# Designing a minibinder for mycobacteriophage gene 59 protein

The target is the gene 59 protein of a Mycobacterium phage.

Target sequence: MGRAAKRTPGYRVQNRKHKRKPCKDCVAQGLPLTRDAKYPGPRCATHHREFKAARSSTSWETRILATYGITAEEYWAIYEFQGGRCYICQRANGKRKRLSVDHDHKTGIVRGLLCTMCNKYILGWARDCIEMLQRAIDYLRKPPAVQVIGERIAPIEADKLRSQT

Starting binder sequence: QDEEERKMMQKMYNGIMKEAEKVLSEETLQKYREKFKKAKNRTEFMIPYLELKIAIIKRRRELEAEGKGGGQ

Predicted starting complex, target first:
């Protein structure tokens, strides 16, 4: 038994459900201990939301790198280049649901950021809006992602091309 | 997959040319036919498709403004 470390109160103390502890992040920040940890987690409601957002962001960053070959920094650079909105419809700003990374399925080239509907149907939701139709043309001719990060071949498409030989 | 994409593009082509024939000149139609002949993939097809859709919308608005909205 590795007893040298056990002479400190170094046991991992499991939270007991009948005892409310101060929010661990309030304590770490030196805030007054006026907010209790919210059942069942170790954080107050405010810090719990912040923790979940950070964890979700890290997982998302891993996915876009693996799928499209772009980093979070590159994603946000394209986002800023597009004015913080879906390139085609210019309505979705990605605050409720992040804009999807789009790529050309034939070439694998990452093209830019679109809302779910524009990503799924580049034209299908563009009715009689000439401005939206023109933005779709501009997007296909001069993709914003290519302008910001150059030609980036999405790994998911490269893998499919290899599996087809 | 390529076959299904080709069939979809053919269906879209047939539909939009039917609409274009109602309001655009034969000279304009021939210009777009040539653009579509050159298209080798979906991206190259979609650009003239979107351009033609805009042209149809603009022409219909012109006819409505002139009071010529029927029978074209």
């Amino acid at each position: 038994m590795g007893r040298a470390a056990k002479r400190t109160p170094g046991y991992r103390v499991q939270n007991r459900k009948h005892k409310r502890k101060p929010c661990k992040d309030c304590v770490a920040q030196g805030l007054p201990l006026t907010r209790d940890a919210k059942y069942p987690g170790p954080r107050c409601a405010t810090h719990h939301r912040e923790f979940k957002a950070a964890r979700s962001s890290t997982s998302w960053e891993t996915r876009i790198l693996a799928t499209y070959g772009i980093t979070a920094e590159e994603y946000w650079a394209i986002y800023e280049f597009q004015g913080g909105r879906c390139y085609i419809c210019q309505r979705a700003n990605g605050k409720r649901k992040r804009l999807s990374v789009d790529h050309d399925h034939k070439t694998g080239i990452v093209r830019g950021l679109l809302c779910t509907m524009c990503n799924k149907y580049i034209l299908g939701w563009a009715r009689d809006c000439i401005e939206m139709l023109q933005r779709a043309i501009d997007y296909l001719r001069k993709p914003p992602a290519v302008q910001v990060i150059g030609e980036r071949i999405a790994p998911i498409e490269a893998d499919k091309l290899r599996s087809q030989t | 997959q390529d076959e299904e994409e080709r069939k979809m593009m053919q269906k879209m082509y047939n539909g939009i040319m039917k609409e274009a024939e109602k309001v655009l000149s034969e000279e304009t139609l021939q210009k777009y036919r040539e653009k579509f002949k050159k298209a080798k993939n979906r991206t190259e097809f979609m650009i003239p498709y979107l351009e033609l859709k805009i042209a149809i919308i603009k022409r219909r608005r012109e006819l409505e403004a002139e009071g010529k909205g029927g029978g074209q």

All structures and binding effects described here are inferred by computation, not observed in experiments.

## Helix 3 and the target's hydrophobic patch

Round 1 tests G15Q/Y49I/L50Y; relative to the starting design, predicted binding improves greatly. On binder helix 3, Tyr50 keeps the leucine's contacts with target Leu123, Ala136 and Ile137 and also reaches Ile122 and Leu140. The smaller Ile49 still rests on target Leu123, now joined by Met12 from binder helix 1, which suggests a closer hydrophobic fit. Binder position 15 has no stable contact before or after. The edits cannot be credited separately, and all three carry forward in the parent, the best design so far.

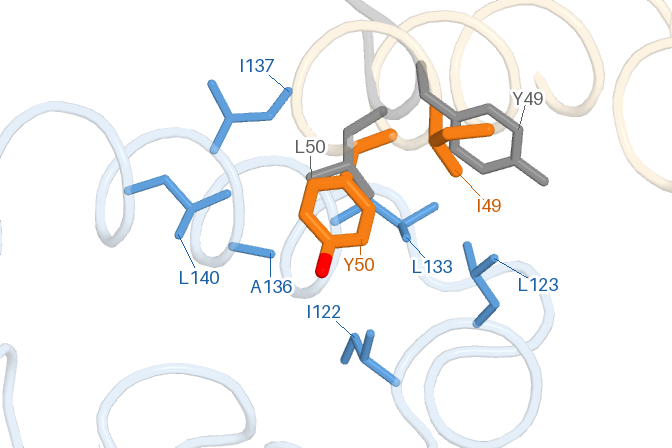
L50Y and Y49I beside target Ile122, Leu123, Ala136, Ile137 and Leu140, with old side chains gray, new ones orange and target residues blue. Dashes in these pictures mark polar contacts in a single prediction; some don't hold up in repeat predictions, and the text doesn't count them.

In round 2, the T43I/K53V variant is predicted to bind far less strongly than the parent. Binder Thr43 grazes target Asp104, Arg111 and Leu140 in the parent, and binder Lys53 lies against target Leu133. The variant has no reliable bound structure, so the loss of the threonine hydroxyl and of the lysine's reach are only possible causes.

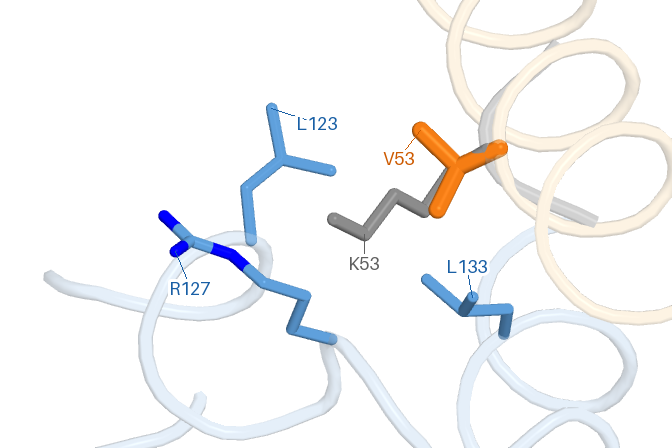
K53V with target Leu123, Arg127 and Leu133.

Round 3's K22E/T43N/I57V mutant looks like a wash in the predictions, and the parent stays. Binder Asn43 settles against target Leu140, Val57 keeps the isoleucine's contacts with target Asp128 and Ile130, and position 22 stays off the interface. Elsewhere, binder Ile47 meets target Ile137 and binder Asp2 forms a salt bridge with target Lys106. Binder Arg42, however, approaches the like charge of target Arg111, which may offset those gains.

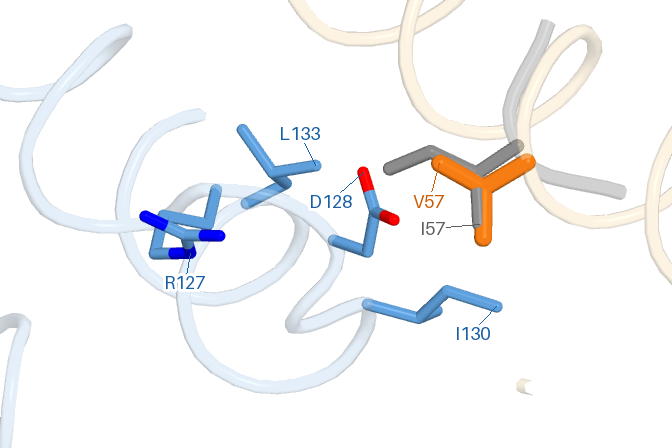
I57V with target Arg127, Asp128, Ile130 and Leu133.

## Binder position 50 and its neighbors on helix 3

In round 4, modelled binding by the Q1Y/Y50I variant trails the parent's by a wide margin. The parent's Gln1 only brushes target His105, whereas its Tyr50 spans the hydrophobic patch. Isoleucine is nonpolar too, but it branches next to the backbone and may be a poor shape for this spot. With two edits and no trustworthy placement of the binder, that remains a guess.

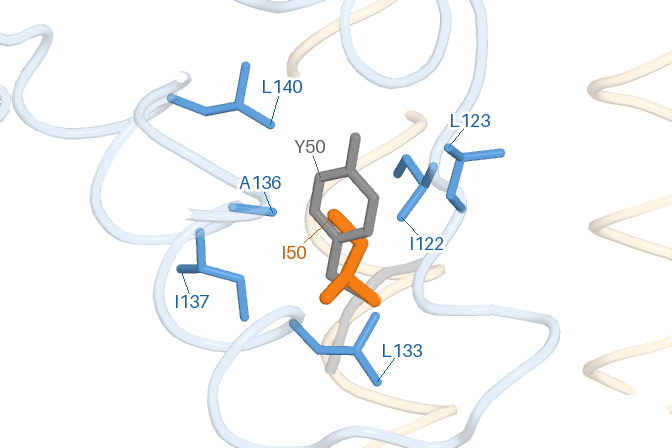
Y50I with target Ile122, Leu123, Ala136, Ile137 and Leu140.

When I49Y/Y50R goes into the binder in round 5, predicted affinity falls sharply. The parent's Ile49 and Tyr50 both touch target Leu123, while the variant cannot be positioned with confidence. Arginine would bring a charge onto a nonpolar surface, which is usually costly, but the tyrosine restored at position 49 could also be responsible.

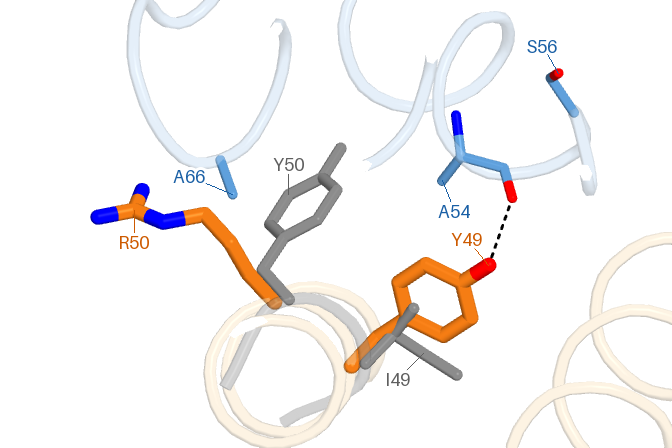
Y50R and I49Y, with the old binder laid onto the new pose, near target Ala54, Ser56 and Ala66.

Round 6 tests T43Y/M46Q; relative to the parent, computed binding deteriorates badly. Binder Thr43 and Met46 both touch target Leu140 only lightly in the parent, yet the variant has no dependable binding mode. There may be too little room for a ring at position 43, or the polar glutamine may be a poor neighbor for the target leucine.

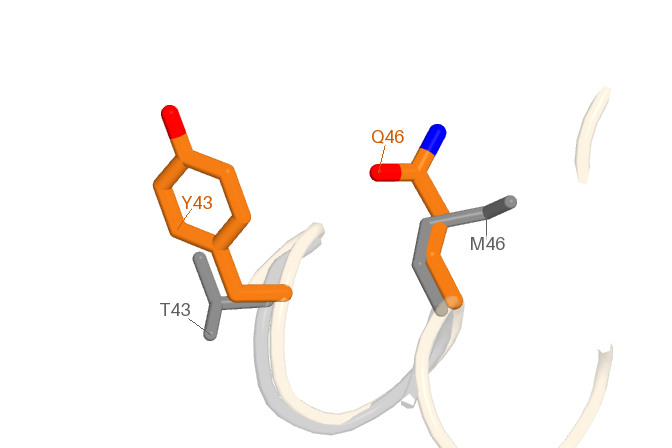
T43Y and M46Q, with the old binder laid onto the new pose and no target residue close enough to draw.

In round 7, the I49Y/Y50L variant is expected to bind much less strongly. It restores the starting residues at both positions. Binder Tyr49 still touches target Leu123, but binder Met12 no longer does, and Leu50 gives up target Ile122 and Leu140. New hydrogen bonds, from binder Arg42 to the backbone of target Lys120 and from binder Thr43 to target Arg111, do not compensate. Since Gln15 is still present, G15Q alone cannot explain the gain in round 1.

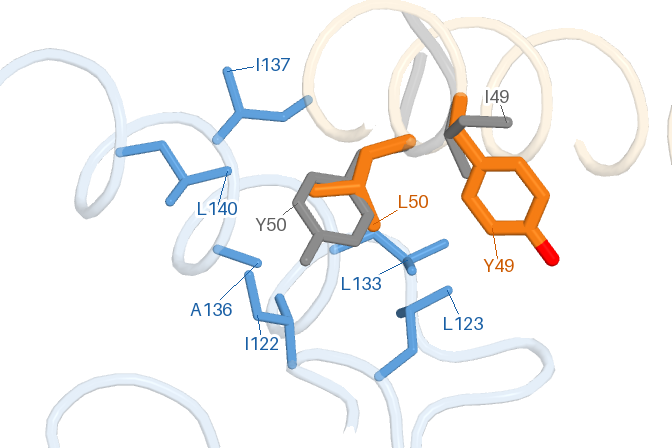
Y50L and I49Y with target Ile122, Leu123, Ala136, Ile137 and Leu140.

Round 8's Y50M/I57Y mutant looks like a long step backward in the predictions. In the parent, Tyr50 covers the hydrophobic patch and Ile57 sits against target Asp128 and Ile130. The edits put a flexible chain at the first site and a bulky ring at the second. No credible complex results, so contacts cannot show which change does the harm.

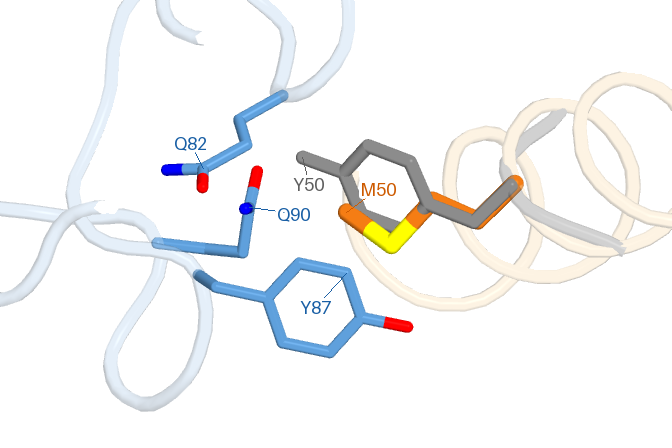
Y50M, with the old binder overlaid on the new pose, near target Gln82, Tyr87 and Gln90.

In round 9, predicted binding by the Y50W/E51W variant falls far behind the parent's. Replacing binder Glu51 removes its salt bridge with target Arg141, and adjacent tryptophans may be too bulky for helix 3 to lie against the patch. Both explanations rest on the parent's structure, because the variant's placement is uncertain.

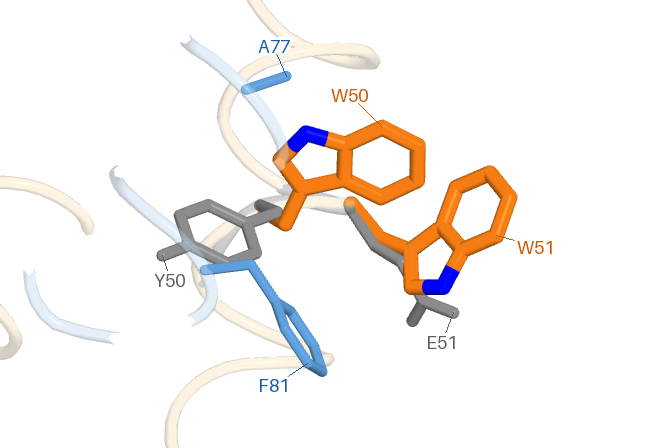
Y50W and E51W, with the old binder overlaid on the new pose, near target Ala77 and Phe81.

## Around target Leu123 and Asp128

When K53D/I57Y/R61H goes into the binder in round 10, computed affinity drops steeply. The parent's Lys53 leans on target Leu133, its Ile57 meets target Asp128 and Ile130, and its Arg61 donates a hydrogen bond to the Asp128 backbone. The variant finds no convincing position. Aspartate and histidine may be too short to preserve their contacts, and the tyrosine may crowd the site.

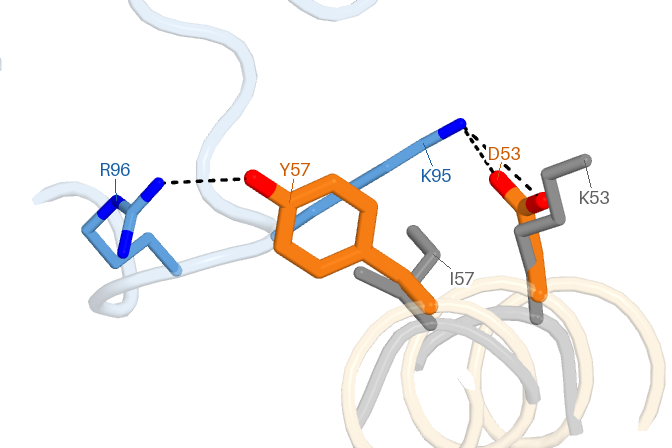
I57Y and K53D, with the old binder laid onto the new pose, near target Lys95 and Arg96.

Round 11 tests Y32F/Y50L; relative to the parent, predicted binding improves slightly, and this design becomes the parent. Binder Leu50 holds target Ile122, Ala136 and Ile137 but loses Leu123 and Leu140, while binder Lys53 picks up Leu123. Position 32, on binder helix 2, is off the interface with either ring. Y50L also appears in round 7, there with Tyr49 in place of Ile49, so the contrast points toward position 49 as the source of that loss.

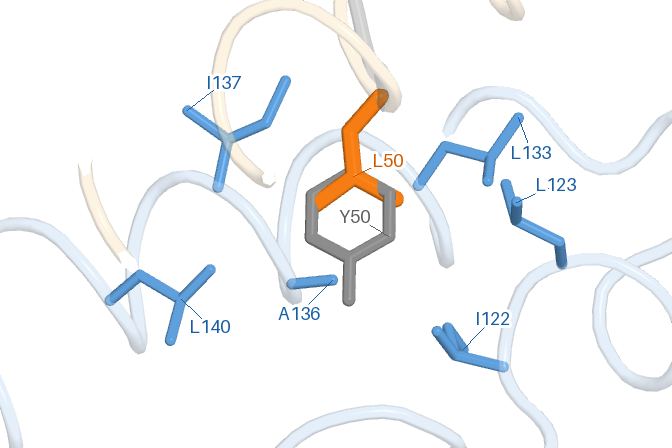
Y50L with target Ile122, Leu123, Ala136, Ile137 and Leu140.

In round 12, the K40E/K53M/G69K variant is predicted to bind far more weakly than the new parent. Binder Met53 keeps the lysine's contacts with target Leu123 and Leu133 and adds Arg127. Binder Glu40 just grazes target Lys106, and position 69 stays clear. Packing also increases elsewhere along helix 3, so the contacts do not explain the loss.

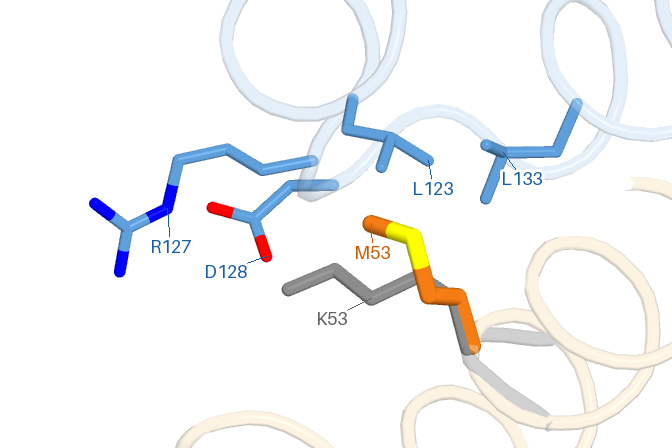
K53M with target Leu123, Arg127, Asp128 and Leu133.

Round 13's R42M/I49Y mutant looks, as modelled, like a major setback. Binder position 42 has no lasting target contact with either side chain. Tyr49 touches target Leu123 as isoleucine does, but the packing around that leucine shifts: binder Lys53 leaves and Met46 arrives. Together with rounds 5 and 7, this suggests that a ring at position 49 disturbs how its neighbors fit, although I49Y is not tested alone.

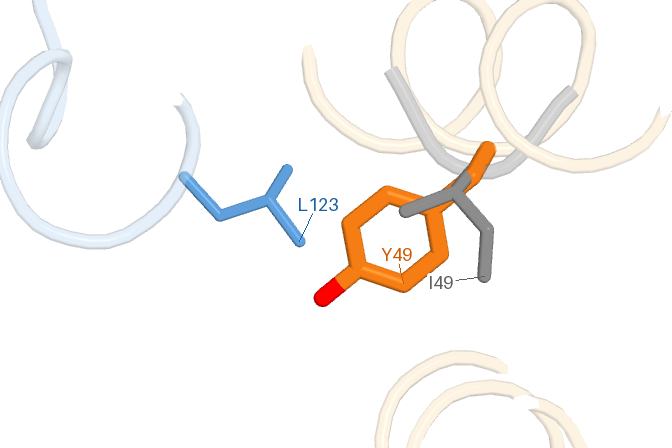
I49Y with target Leu123.

In round 14, computed binding by the K18A/L50Y/K68L variant resembles that of the parent, which is retained. Binder Tyr50 regains target Leu123 and Leu140, while binder Met46 replaces Lys53 against Leu123. Binder positions 18 and 68 remain outside the interface. Leucine and tyrosine thus appear about equally suitable at position 50, despite the ring's wider footprint.

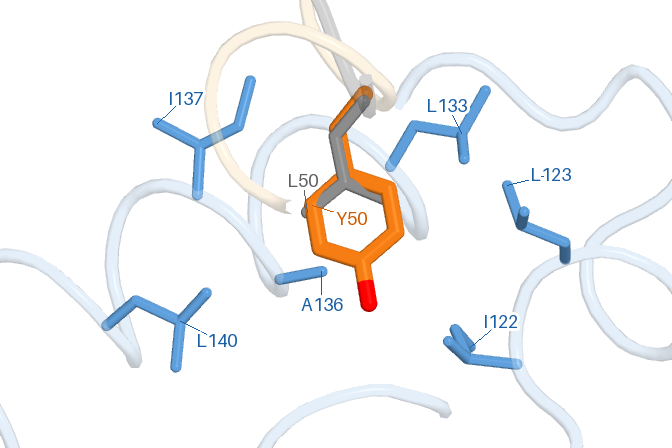
L50Y with target Ile122, Leu123, Ala136, Ile137 and Leu140.

## The flanks of the patch and the binder's outer surface

When T28E/P48V/R59K goes into the binder in round 15, predicted affinity holds about level, and the edits are not kept. None of these positions, on binder helices 2 and 3, steadily touches the target before or after. Binder Asp2 and Glu5 engage target Lys106, and binder Met46 again replaces Lys53 on target Leu123, with no evident net benefit.

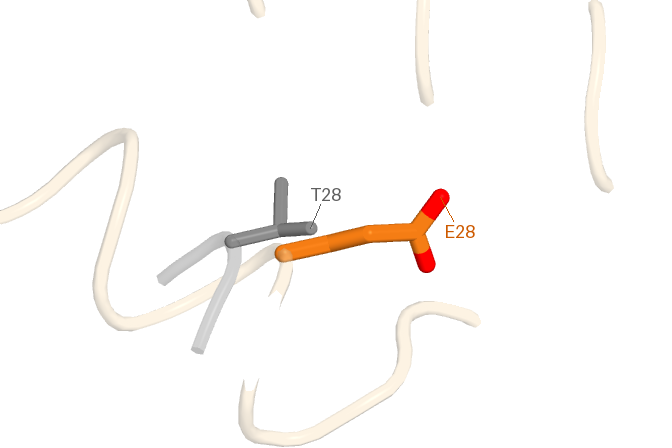
T28E, with no target residue close enough to draw.

Round 16 tests R42S/I54Y; relative to the parent, modelled binding deteriorates severely. The parent's Ile54 nestles among target Ile130, Leu133 and Gln134, whereas its Arg42 has no stable partner on the target. An oversized ring at position 54 is the likelier cause, but the edits come together and the variant has no reliable pose to inspect.

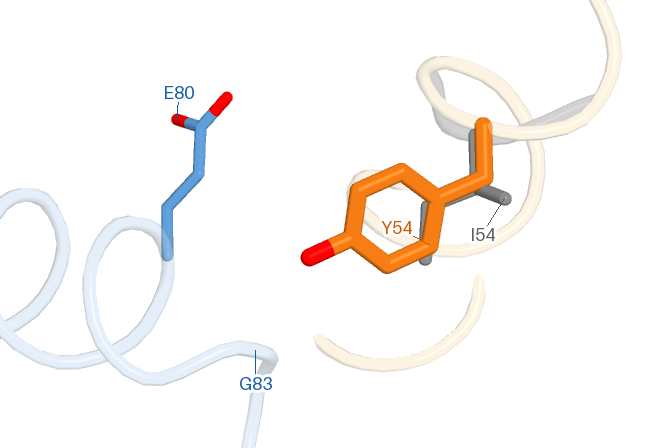
I54Y, with the old binder overlaid on the new pose, near target Glu80 and Gly83.

In round 17, the T43Y/R61F variant is expected to bind far less strongly. In this parent, Thr43 hydrogen-bonds to target Asp104 and Arg61 to the backbone of target Asp128, at opposite ends of the contact surface. A phenylalanine side chain cannot donate that bond, and tyrosine holds its hydroxyl much farther out than threonine. Both anchors may therefore be lost, though the variant's placement is too uncertain to confirm it.

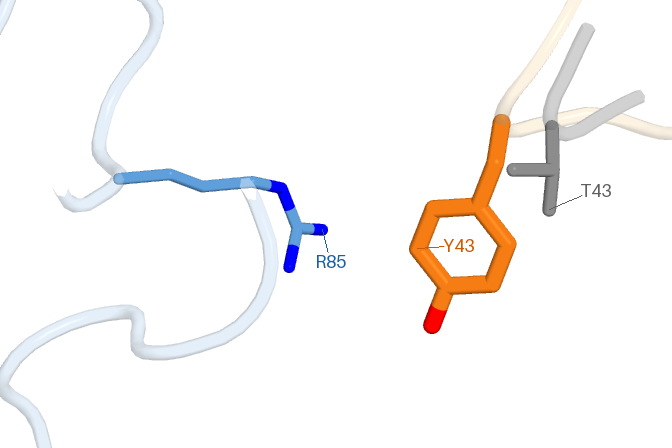
T43Y, with the old binder laid onto the new pose, near target Arg85.

Round 18's N41D/G67K mutant looks like a slight improvement in predicted binding, and both edits are kept. Binder Asn41, in the loop before helix 3, already lies against target Lys106. The similarly sized aspartate keeps that contact and adds a salt bridge. Binder position 67 stays off the target, so the charge pair is the more plausible reason, though it is not isolated.

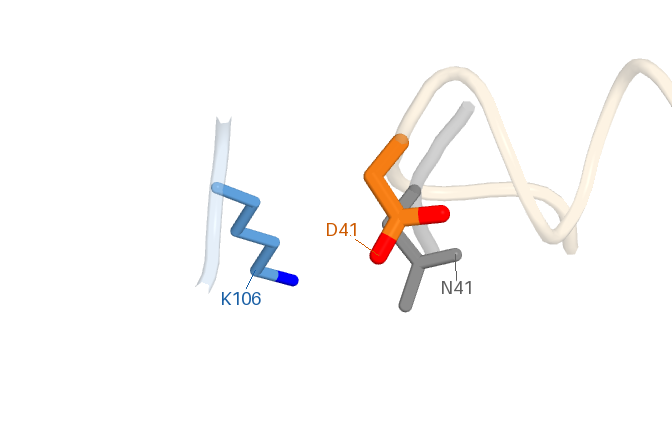
N41D with target Lys106.

## The whole interface

The best design overall comes from round 18. It carries G15Q/Y32F/N41D/Y49I/G67K and is predicted to bind far better than the starting binder, with a confidently modelled interface.

Final binder sequence: QDEEERKMMQKMYNQIMKEAEKVLSEETLQKFREKFKKAKDRTEFMIPILELKIAIIKRRRELEAEKKGGGQ

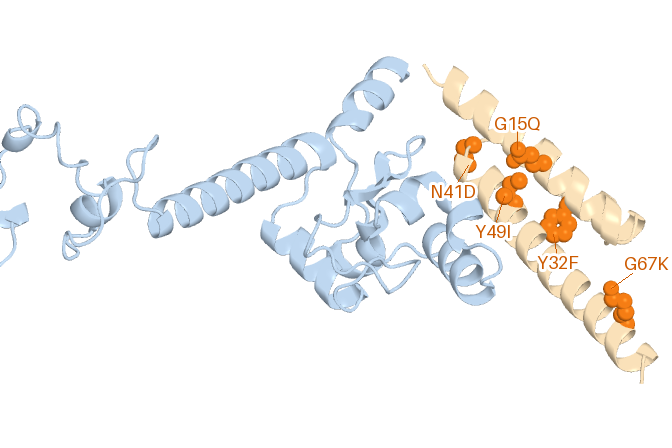
The final complex, with the target pale blue, the binder pale orange and side chains that differ from the start shown as orange spheres.

The predictions favor a helix that lays mostly aliphatic side chains along the target's hydrophobic patch. Binder position 49 does best with isoleucine, which shares target Leu123 with binder Met12 and Lys53. Position 50 accepts leucine or tyrosine over target Ile122, Ala136 and Ile137. Binder Ile47 covers target Leu140, while Ile54 and either isoleucine or valine at position 57 cover target Ile130.

Around this core, the favored design matches the target's polar groups. Binder Asp41 pairs with target Lys106, binder Glu51 pairs with target Arg141, and binder Arg61 reaches the backbone of target Asp128. Position 43 suits a small polar residue: threonine hydrogen-bonds to target Asp104 and Arg111, and asparagine appears tolerated.

The predictions disfavor designs with tyrosine at binder positions 49, 54 or 57, isoleucine or tyrosine at 43, or isoleucine, methionine, arginine or tryptophan at 50. The same holds for the replacements tried at binder Met46, Glu51, Lys53 and Arg61. Each of these edits comes with others, so they are cautions rather than isolated effects. Extra contacts alone are a poor guide to predicted binding on this target, where side-chain shape and well-placed polar partners appear to matter more.